# Shaping a nanobody against a RusA nuclease

The target is a RusA family crossover junction endodeoxyribonuclease from Clostridium botulinum, a member of an enzyme family that cuts four-way DNA junctions.

Target sequence: MKLEINGQELTHWETGKLIKRLPGMNDIVKESKKGRGCYQPYSKMKQYYQTIIYSKAVKLPGFNKVNITIDWYEPNAKRDIDNITAGSKFILDALVKASIIQDDSQKFVKALYHNIHIDKKNPRIEVTLKE

Starting nanobody: QVQLQESGGGLVQTGGSLRLSCKASGRSISNFFMAWSRQAPGKQREFVASIVIESGFTYYSGSVKGRFTVSRDNAKETVYLQMNDLKPEDSAVYYCAALELRGKYSRGGRKEYWGRGTQVTVSS

Folding the sequences together gives this model.
């Protein structure tokens, strides 16, 4: 079973400008450092992208134990692999909340694979769940 | 258990507007993801728009973005779809769906609910 996040639908959570990718580690760290008391911009950034993921995941069934493969089709080669793959946090948290998986522990997620591609014409993220 | 009932469908001319309602009953929808989908004859059901009730964040398909607005009224347990600048290709049965979003420590399987749909017909 597969879900696809279209890069043409990925915009910046504050400005609405097209960014064609999920936030990565550098974005997560930057927004996390801004938090002061009740002002939590990382939480708002996360909620924004999770809403997109819920909308793509709504047609998926629930799974008991899975291998998850994430194919990242980046618009260019500028981001390091660890920066890109940190974006899986938005995906896994959304899959748990939508009851696609019970949780992201080793009991329910046996493996998480990342493959990095460059596709300037069709940037996207493909998430494959396989029991 | 949640029951969903759509209303507000009907016949409208191209360029017109309609407002669909989805009323939930049974229990609170405060922790739900709510979505509108549509299905035209001979076509697959397609996603239209969604809202996470707790946060208020919305998402729209490319075909309706800028013309449709999803909103909520928590006191009435109701979600709305305001459809402006309607086109003949918007003609379909519109369905409301609800998916319960769970906390990390909660147990239970997927809980998904669908309404019966409401017909929207846009004439030339």
């Amino acid at each position: 079973m597969k879900l696809e996040i279209n890069g043409q639908e990925l915009t910046h959570w504050e400005t609405g400008k097209l960014i064609k990718r999920l936030p990565g580690m550098n974005d997560i760290v930057k927004e996390s450092k801004k938090g002061r008391g009740c002002y939590q911009p990382y939480s708002k950034m996360k909620q924004y992208y999770q809403t997109i993921i819920y909308s793509k995941a709504v047609k998926l069934p629930g799974f008991n134990k899975v291998n998850i493969t994430i194919d990242w089709y980046e618009p260019n080669a500028k981001r390091d692999i660890d920066n890109i793959t940190a974006g899986s946090k938005f995906i896994l948290d959304a899959l748990v909340k939508a009851s696609i998986i019970q949780d992201d522990s080793q009991k329910f997620v046996k493996a998480l694979y990342h493959n990095i591609h460059i596709d300037k014409k069709n940037p996207r993220i493909e998430v494959t769940l396989k029991e | 258990q949640v029951q969903l009932q759509e209303s507000g469908g009907g016949l409208v001319q191209t360029g017109g507007s309609l407002r669909l309602s989805c009323k939930a009953s049974g229990r609170s929808i405060s922790n739900f993801f709510m979505a509108w989908s549509r299905q035209a004859p001979g076509k697959q059901r397609e996603f239209v728009a969604s809202i996470v009730i707790e946060s208020g964040f919305t998402y729209y398909s490319g075909s309706v973005k800028g013309r449709f607005t999803v909103s909520r009224d928590n006191a009435k347990e109701t979600v709305y779809l305001q459809m402006n600048d309607l086109k003949p290709e918007d003609s379909a049965v519109y369905y409301c769906a609800a998916l319960e979003l769970r906390g990390k420590y909660s147990r239970g399987g997927r809980k998904e609910y669908w309404g019966r749909g409401t017909q929207v017909t846009v004439s030339s």

The site has two neighbouring parts. A helix presenting target Q47, Y48, T51, Y54, S55 and K56 mainly meets the nanobody's CDR1 and CDR2. CDR3 reaches the target loop around V58 and L60, and the helix end and loop from V96 to Q102.

Every structure and outcome here is a prediction, with no binding measurements behind it. Each mutant is built on, and compared with, the best design so far, called the working design. Substitutions are always in the binder, and numbering is sequential along each chain, not an antibody scheme.

## 1. What does E100->I + R102->M do?

In CDR3, E100 grazes target K97, while R102 hydrogen-bonds to the backbone of target V96, K97, I101 and Q102.

Result: The mutant scores below the starting design. Of those bonds, M102 keeps only the backbone-to-backbone link with target K97. Methionine's side chain cannot replace arginine's hydrogen-bond donors, a likely cost.

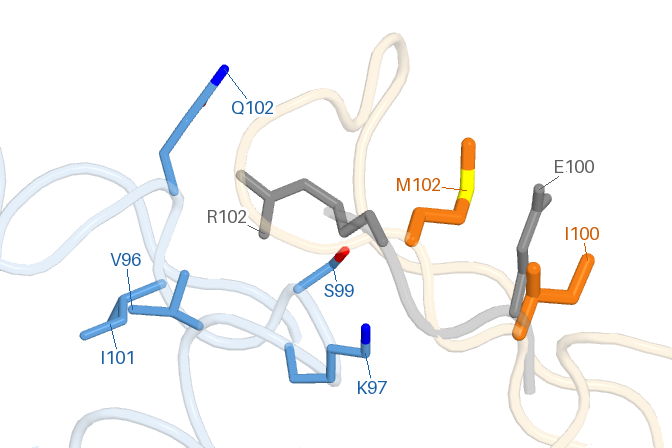
R102->M and E100->I near target V96, K97 and Q102, with old side chains gray, new ones orange and target residues blue. Here and below, any dashes link polar atoms that lie close in one sampled model; the text goes by what most predictions agree on, which may be fewer bonds.

## 2. How does R102->Y + R110->M fare?

Both CDR3 arginines bond to target backbone, R102 around V96 and R110 at V58 and L60.

Result: Predicted binding diminishes sharply. The nanobody repositions, Y102 bonds to target Q47 instead, and M110 has no lasting partner. Removing both arginines probably unmoors the loop.

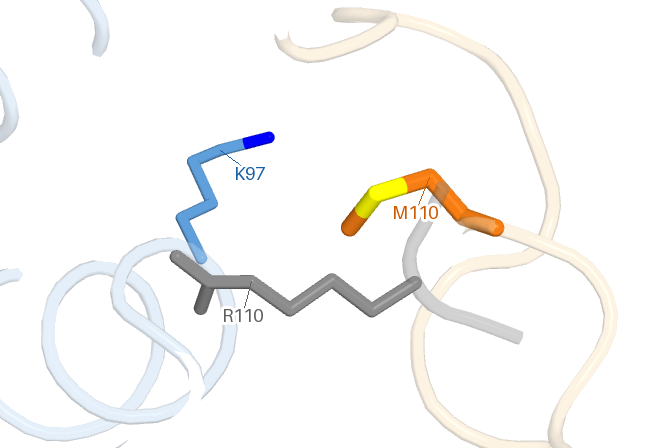
R110->M with target K97, the old binder superposed on the new pose.

## 3. What comes of S55->G + L99->Y?

Binder S55, in CDR2, brushes target Q47. L99, in CDR3, rests against target A98.

Result: The modelled interface improves, and this becomes the working design. Y99 lies against target V58, and binder R110 gains contact with target I100. The larger ring may suit that hydrophobic spot, though glycine could also help by letting CDR2 bend.

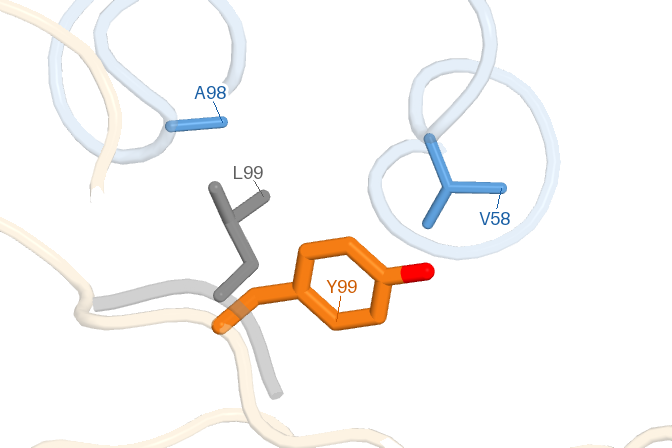
L99->Y beside target V58 and A98.

## 4. Where does E54->D + G109->E lead?

Both positions are peripheral: E54 in CDR2 skims target Q47, and G109 in CDR3 skims target S99.

Result: The mutant scores far below the working design, and the model cannot place it reliably. Such faint original contacts do not explain the drop.

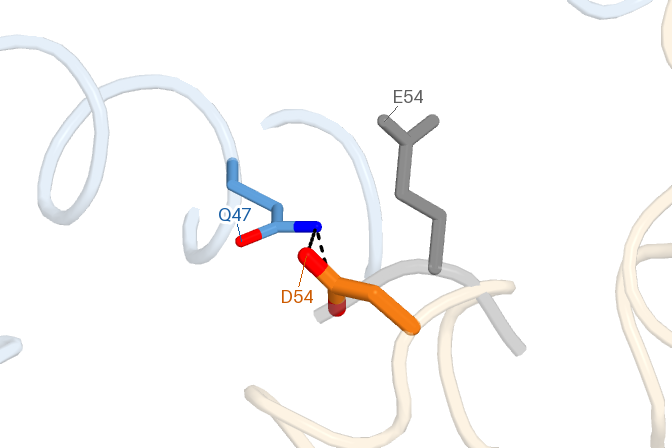
E54->D beside target Q47.

## 5. What about S106->T + R110->H?

S106, in CDR3, hardly meets target Q102. R110 bonds to the backbone of target A57, V58 and L60 and leans on S99 and I100.

Result: The pair is expected to reduce affinity greatly. H110 still bonds to target V58 and L60 but loses the rest, while T106 makes no stable contact. Histidine probably lacks the reach to span both target loops.

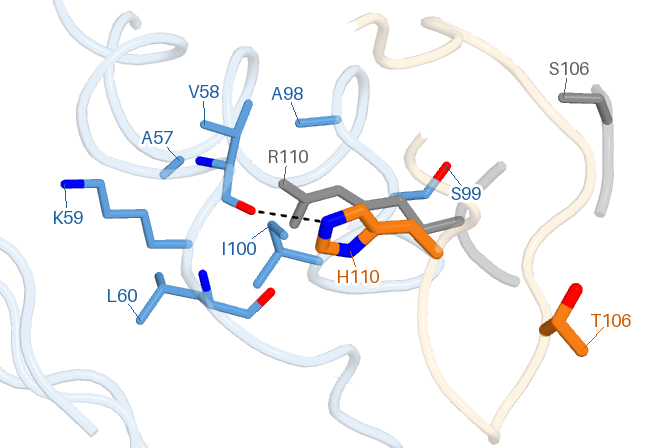
R110->H and S106->T with target A57, V58, L60, S99 and I100.

## 6. What follows from R102->V + S106->R?

R102 bonds to the backbone of target V96, K97 and Q102, whereas S106 only brushes target Q102.

Result: By the model, this mutant is much less likely to bind. V102 merely grazes target K97 and S99, and R106 finds no regular partner. Arginine's value appears to depend on where it sits.

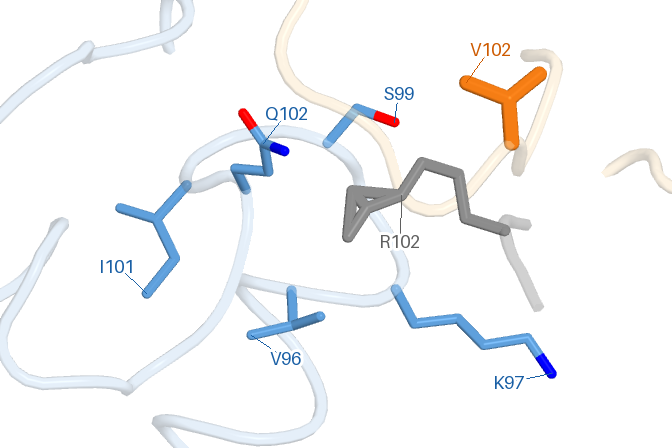
R102->V near target V96, K97, S99 and Q102.

## 7. How does G109->E + E112->S compare?

G109 lightly touches target S99, and E112, also in CDR3, has no consistent contact.

Result: This pair is predicted to boost binding and joins the working design. Neither new residue gains a contact, but binder R102 now bonds to target S99 and R110 meets target P61. Moving the negative charge may reshape CDR3 indirectly. G109->E is evidently tolerated here, unlike its pairing in mutant 4.

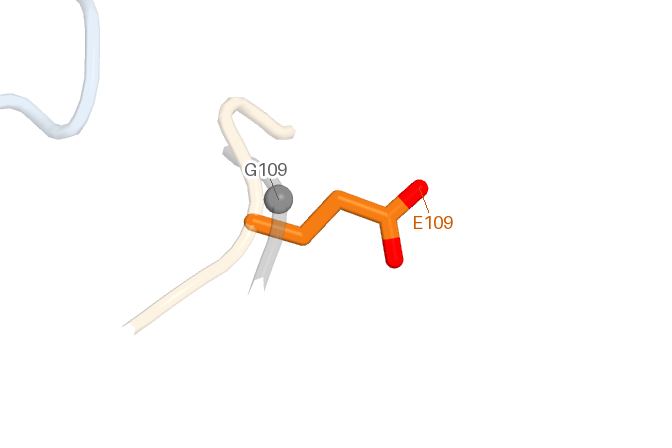
G109->E, with no target residue near enough to draw.

## 8. What happens with S28->T + V52->F?

S28, in CDR1, is off the interface. V52, in CDR2, nestles against target T51 and Y54.

Result: The modelled interface deteriorates markedly. F52 adds contact with target Q47, but binder Y59, L101 and R102 all lose interactions. The ring may be too bulky for this spot.

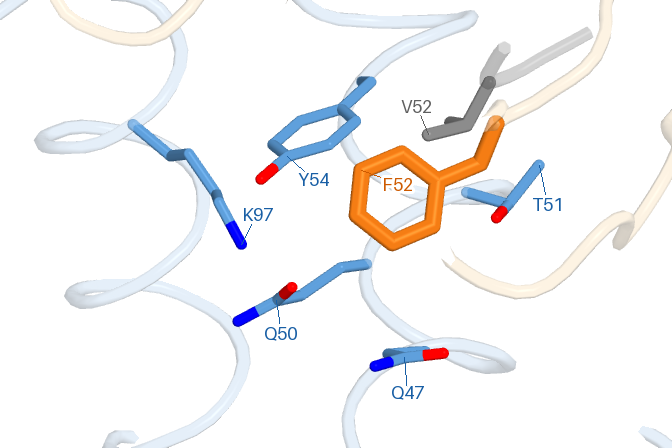
V52->F among target Q47, T51 and Y54.

## 9. What is the effect of V52->P + R107->H?

V52 sits against target T51 and Y54. R107, in CDR3, forms a salt bridge with target D103 and touches Q102 and F108, although the target's like-charged K107 is close.

Result: The mutant scores far lower, with no trustworthy binding geometry. Proline could distort CDR2, and mostly neutral histidine would poorly replace the salt bridge. Either might be responsible.

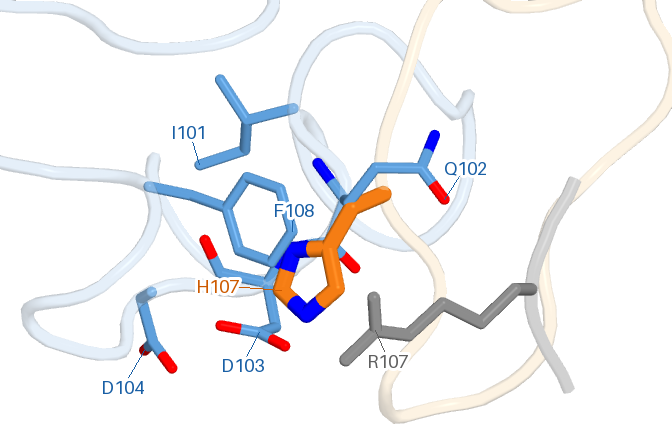
R107->H superposed on the earlier pose, near target Q102, D103 and F108.

## 10. How does G55->D + R107->G turn out?

Binder G55 skims target Q47, while R107 pairs with target D103.

Result: A large reduction in affinity is expected. D55 contacts target Q47, but G107 only brushes target G62 and N64, and binder R102 loses its bonds to target V96 and S99. The salt bridge may help hold CDR3 in place.

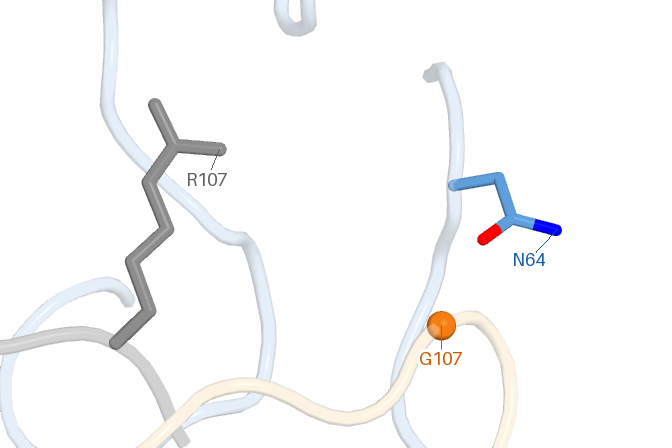
R107->G near target N64, the old binder superposed on the new pose.

## 11. What does F33->V + G108->L bring?

F33, in CDR1, covers target Y54, S55 and V58. The backbone of G108, in CDR3, bonds to target S99 and Q102.

Result: Binding is far less likely by the model, which settles on no dependable arrangement. Valine plausibly leaves a gap, while leucine may crowd a close backbone approach.

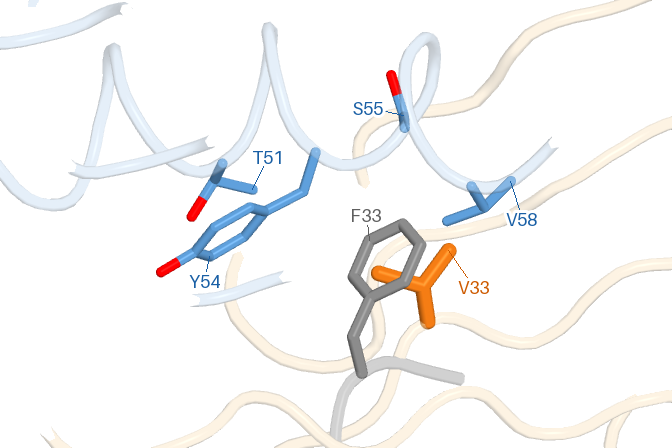
F33->V facing target Y54, S55 and V58.

## 12. Does Y99->M + E109->N change things?

Y99 lies against target V58, and E109 grazes target S99.

Result: This one scores below the working design. M99 reaches target Y54 and A98 as well as V58, yet binder S50 and Y59 lose their hydrogen bonds to target S55 and K56. Wider contact locally may come at the expense of CDR2's fit.

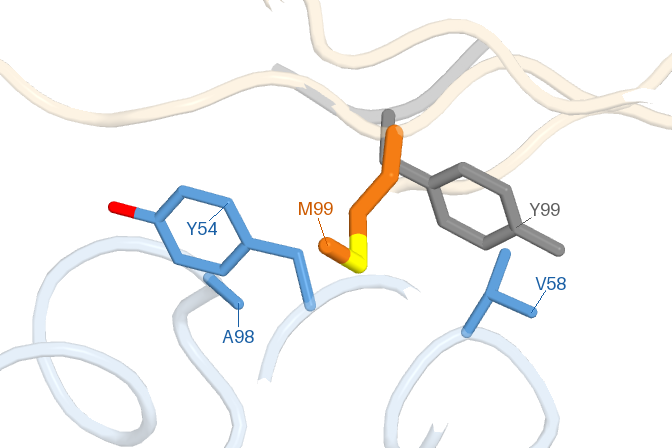
Y99->M with target Y54, V58 and A98.

## 13. What becomes of Y59->L + E100->P?

Y59, in CDR2, bonds to target E9 and K56 and rests on I52 and S55. Binder E100 only skims target K97 and A98.

Result: Predicted binding falls steeply, and the placement is uncertain. Leucine lacks tyrosine's hydroxyl and proline constrains CDR3, so both are plausible causes.

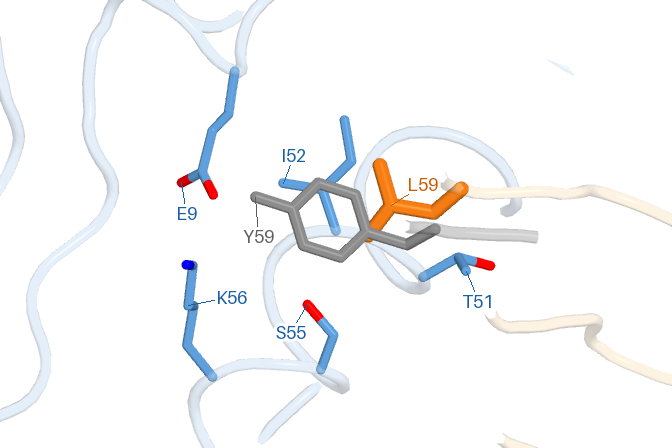
Y59->L near target E9, I52, S55 and K56.

## 14. How does G55->Y + L101->V play out?

Binder G55 brushes target Q47. L101, in CDR3, bridges target Y54 and A98.

Result: The modelled interface deteriorates badly. The nanobody sits differently, with Y55 against target K44 and Q47 and V101 only grazing Q47. Valine may be too short to bridge, or the new ring may displace the binder.

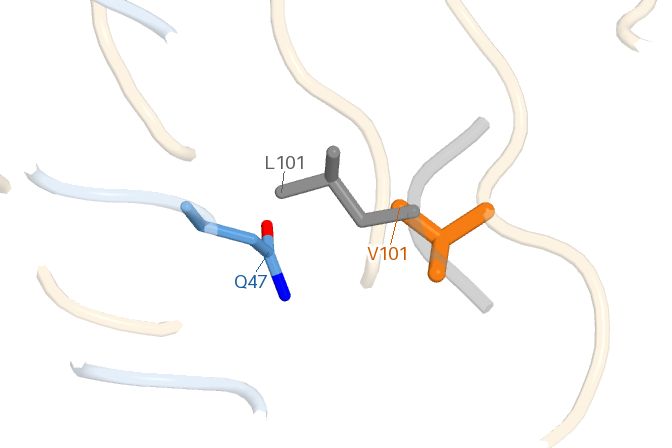
L101->V near target Q47, the old binder superposed on the new pose.

## 15. What results from T58->Q + Y99->I?

T58, in CDR2, just reaches target T51, and Y99 contacts target V58.

Result: The mutant scores well below the working design. Both new residues keep those partners, though binder Y59 loses its bond to target K56. The contacts do not account for so large a drop.

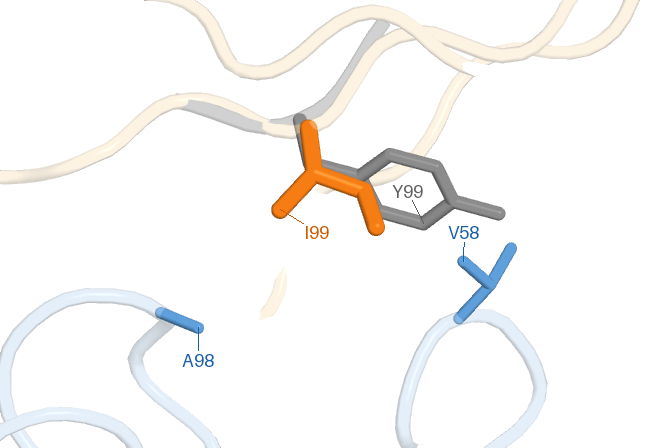
Y99->I beside target V58 and A98.

## 16. Where does F33->L + E54->D land?

F33 spans target Y54, S55 and V58, while binder E54 skims target Q47.

Result: These substitutions are expected to reduce affinity. L33 retains only target Y54, and binder R102 loses its bonds to target V96 and S99. D54 still skims target Q47, so lost aromatic coverage is the likelier cause, though mutant 4 leaves E54->D under suspicion.

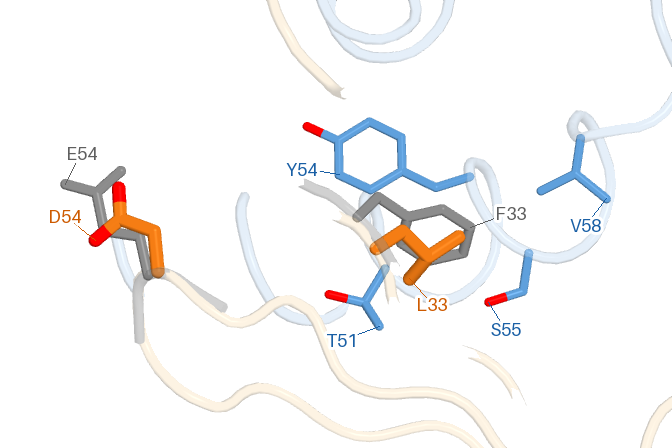
F33->L and E54->D with target T51, Y54, S55 and V58.

## 17. What does F57->L + R110->K do?

F57, in CDR2, lies across target K44, Q47, Y48 and T51. R110 bonds to the backbone of target A57, L60 and A98.

Result: The mutant is predicted to bind much more weakly. The binder shifts, L57 keeps only target Q47, and K110 bonds to the backbone of target S99 instead. Lysine preserves the charge but probably cannot reproduce arginine's spread of hydrogen bonds.

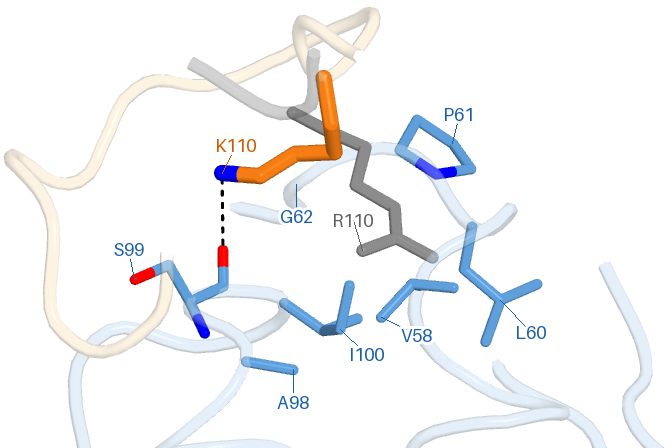
R110->K near target L60, P61, A98 and S99, the old binder superposed on the new pose.

## The final design

Mutant 7 is the overall best, carrying S55->G + L99->Y + G109->E + E112->S. It scores far above the start, with a confidently modelled interface.

Final sequence: QVQLQESGGGLVQTGGSLRLSCKASGRSISNFFMAWSRQAPGKQREFVASIVIEGGFTYYSGSVKGRFTVSRDNAKETVYLQMNDLKPEDSAVYYCAAYELRGKYSRGERKSYWGRGTQVTVSS

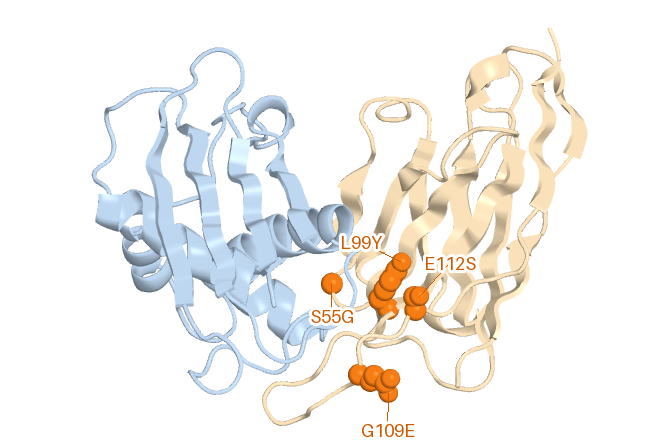
The final complex, with the target pale blue, the binder pale orange and the changed side chains as orange spheres.

## What this target wants

Because substitutions came in pairs, each position's role is an inference. Along the target helix, the predictions favor aromatic binder residues: F33 over target Y54, S55 and V58, F57 across K44 to T51, and Y59 bonding to E9 and K56. They also favor compact V52, binder S50 bonding to target S55, and L101 bridging target Y54 and A98. At binder positions 55 and 99, glycine and tyrosine fare best among the residues tried.

At the target loops, the predictions favor arginines in CDR3. Binder R102 and R110 donate hydrogen bonds to exposed backbone, R107 pairs with target D103, and side-chain-free G108 allows a close approach. Binder E109 with S112 seems to help indirectly.

The model argues against replacing those arginines, even with lysine or histidine, shrinking the aromatics, adding bulk at binder positions 52, 55 or 108, or putting proline at 52 or 100. A new contact is a poor predicted trade when established hydrogen bonds disappear with it.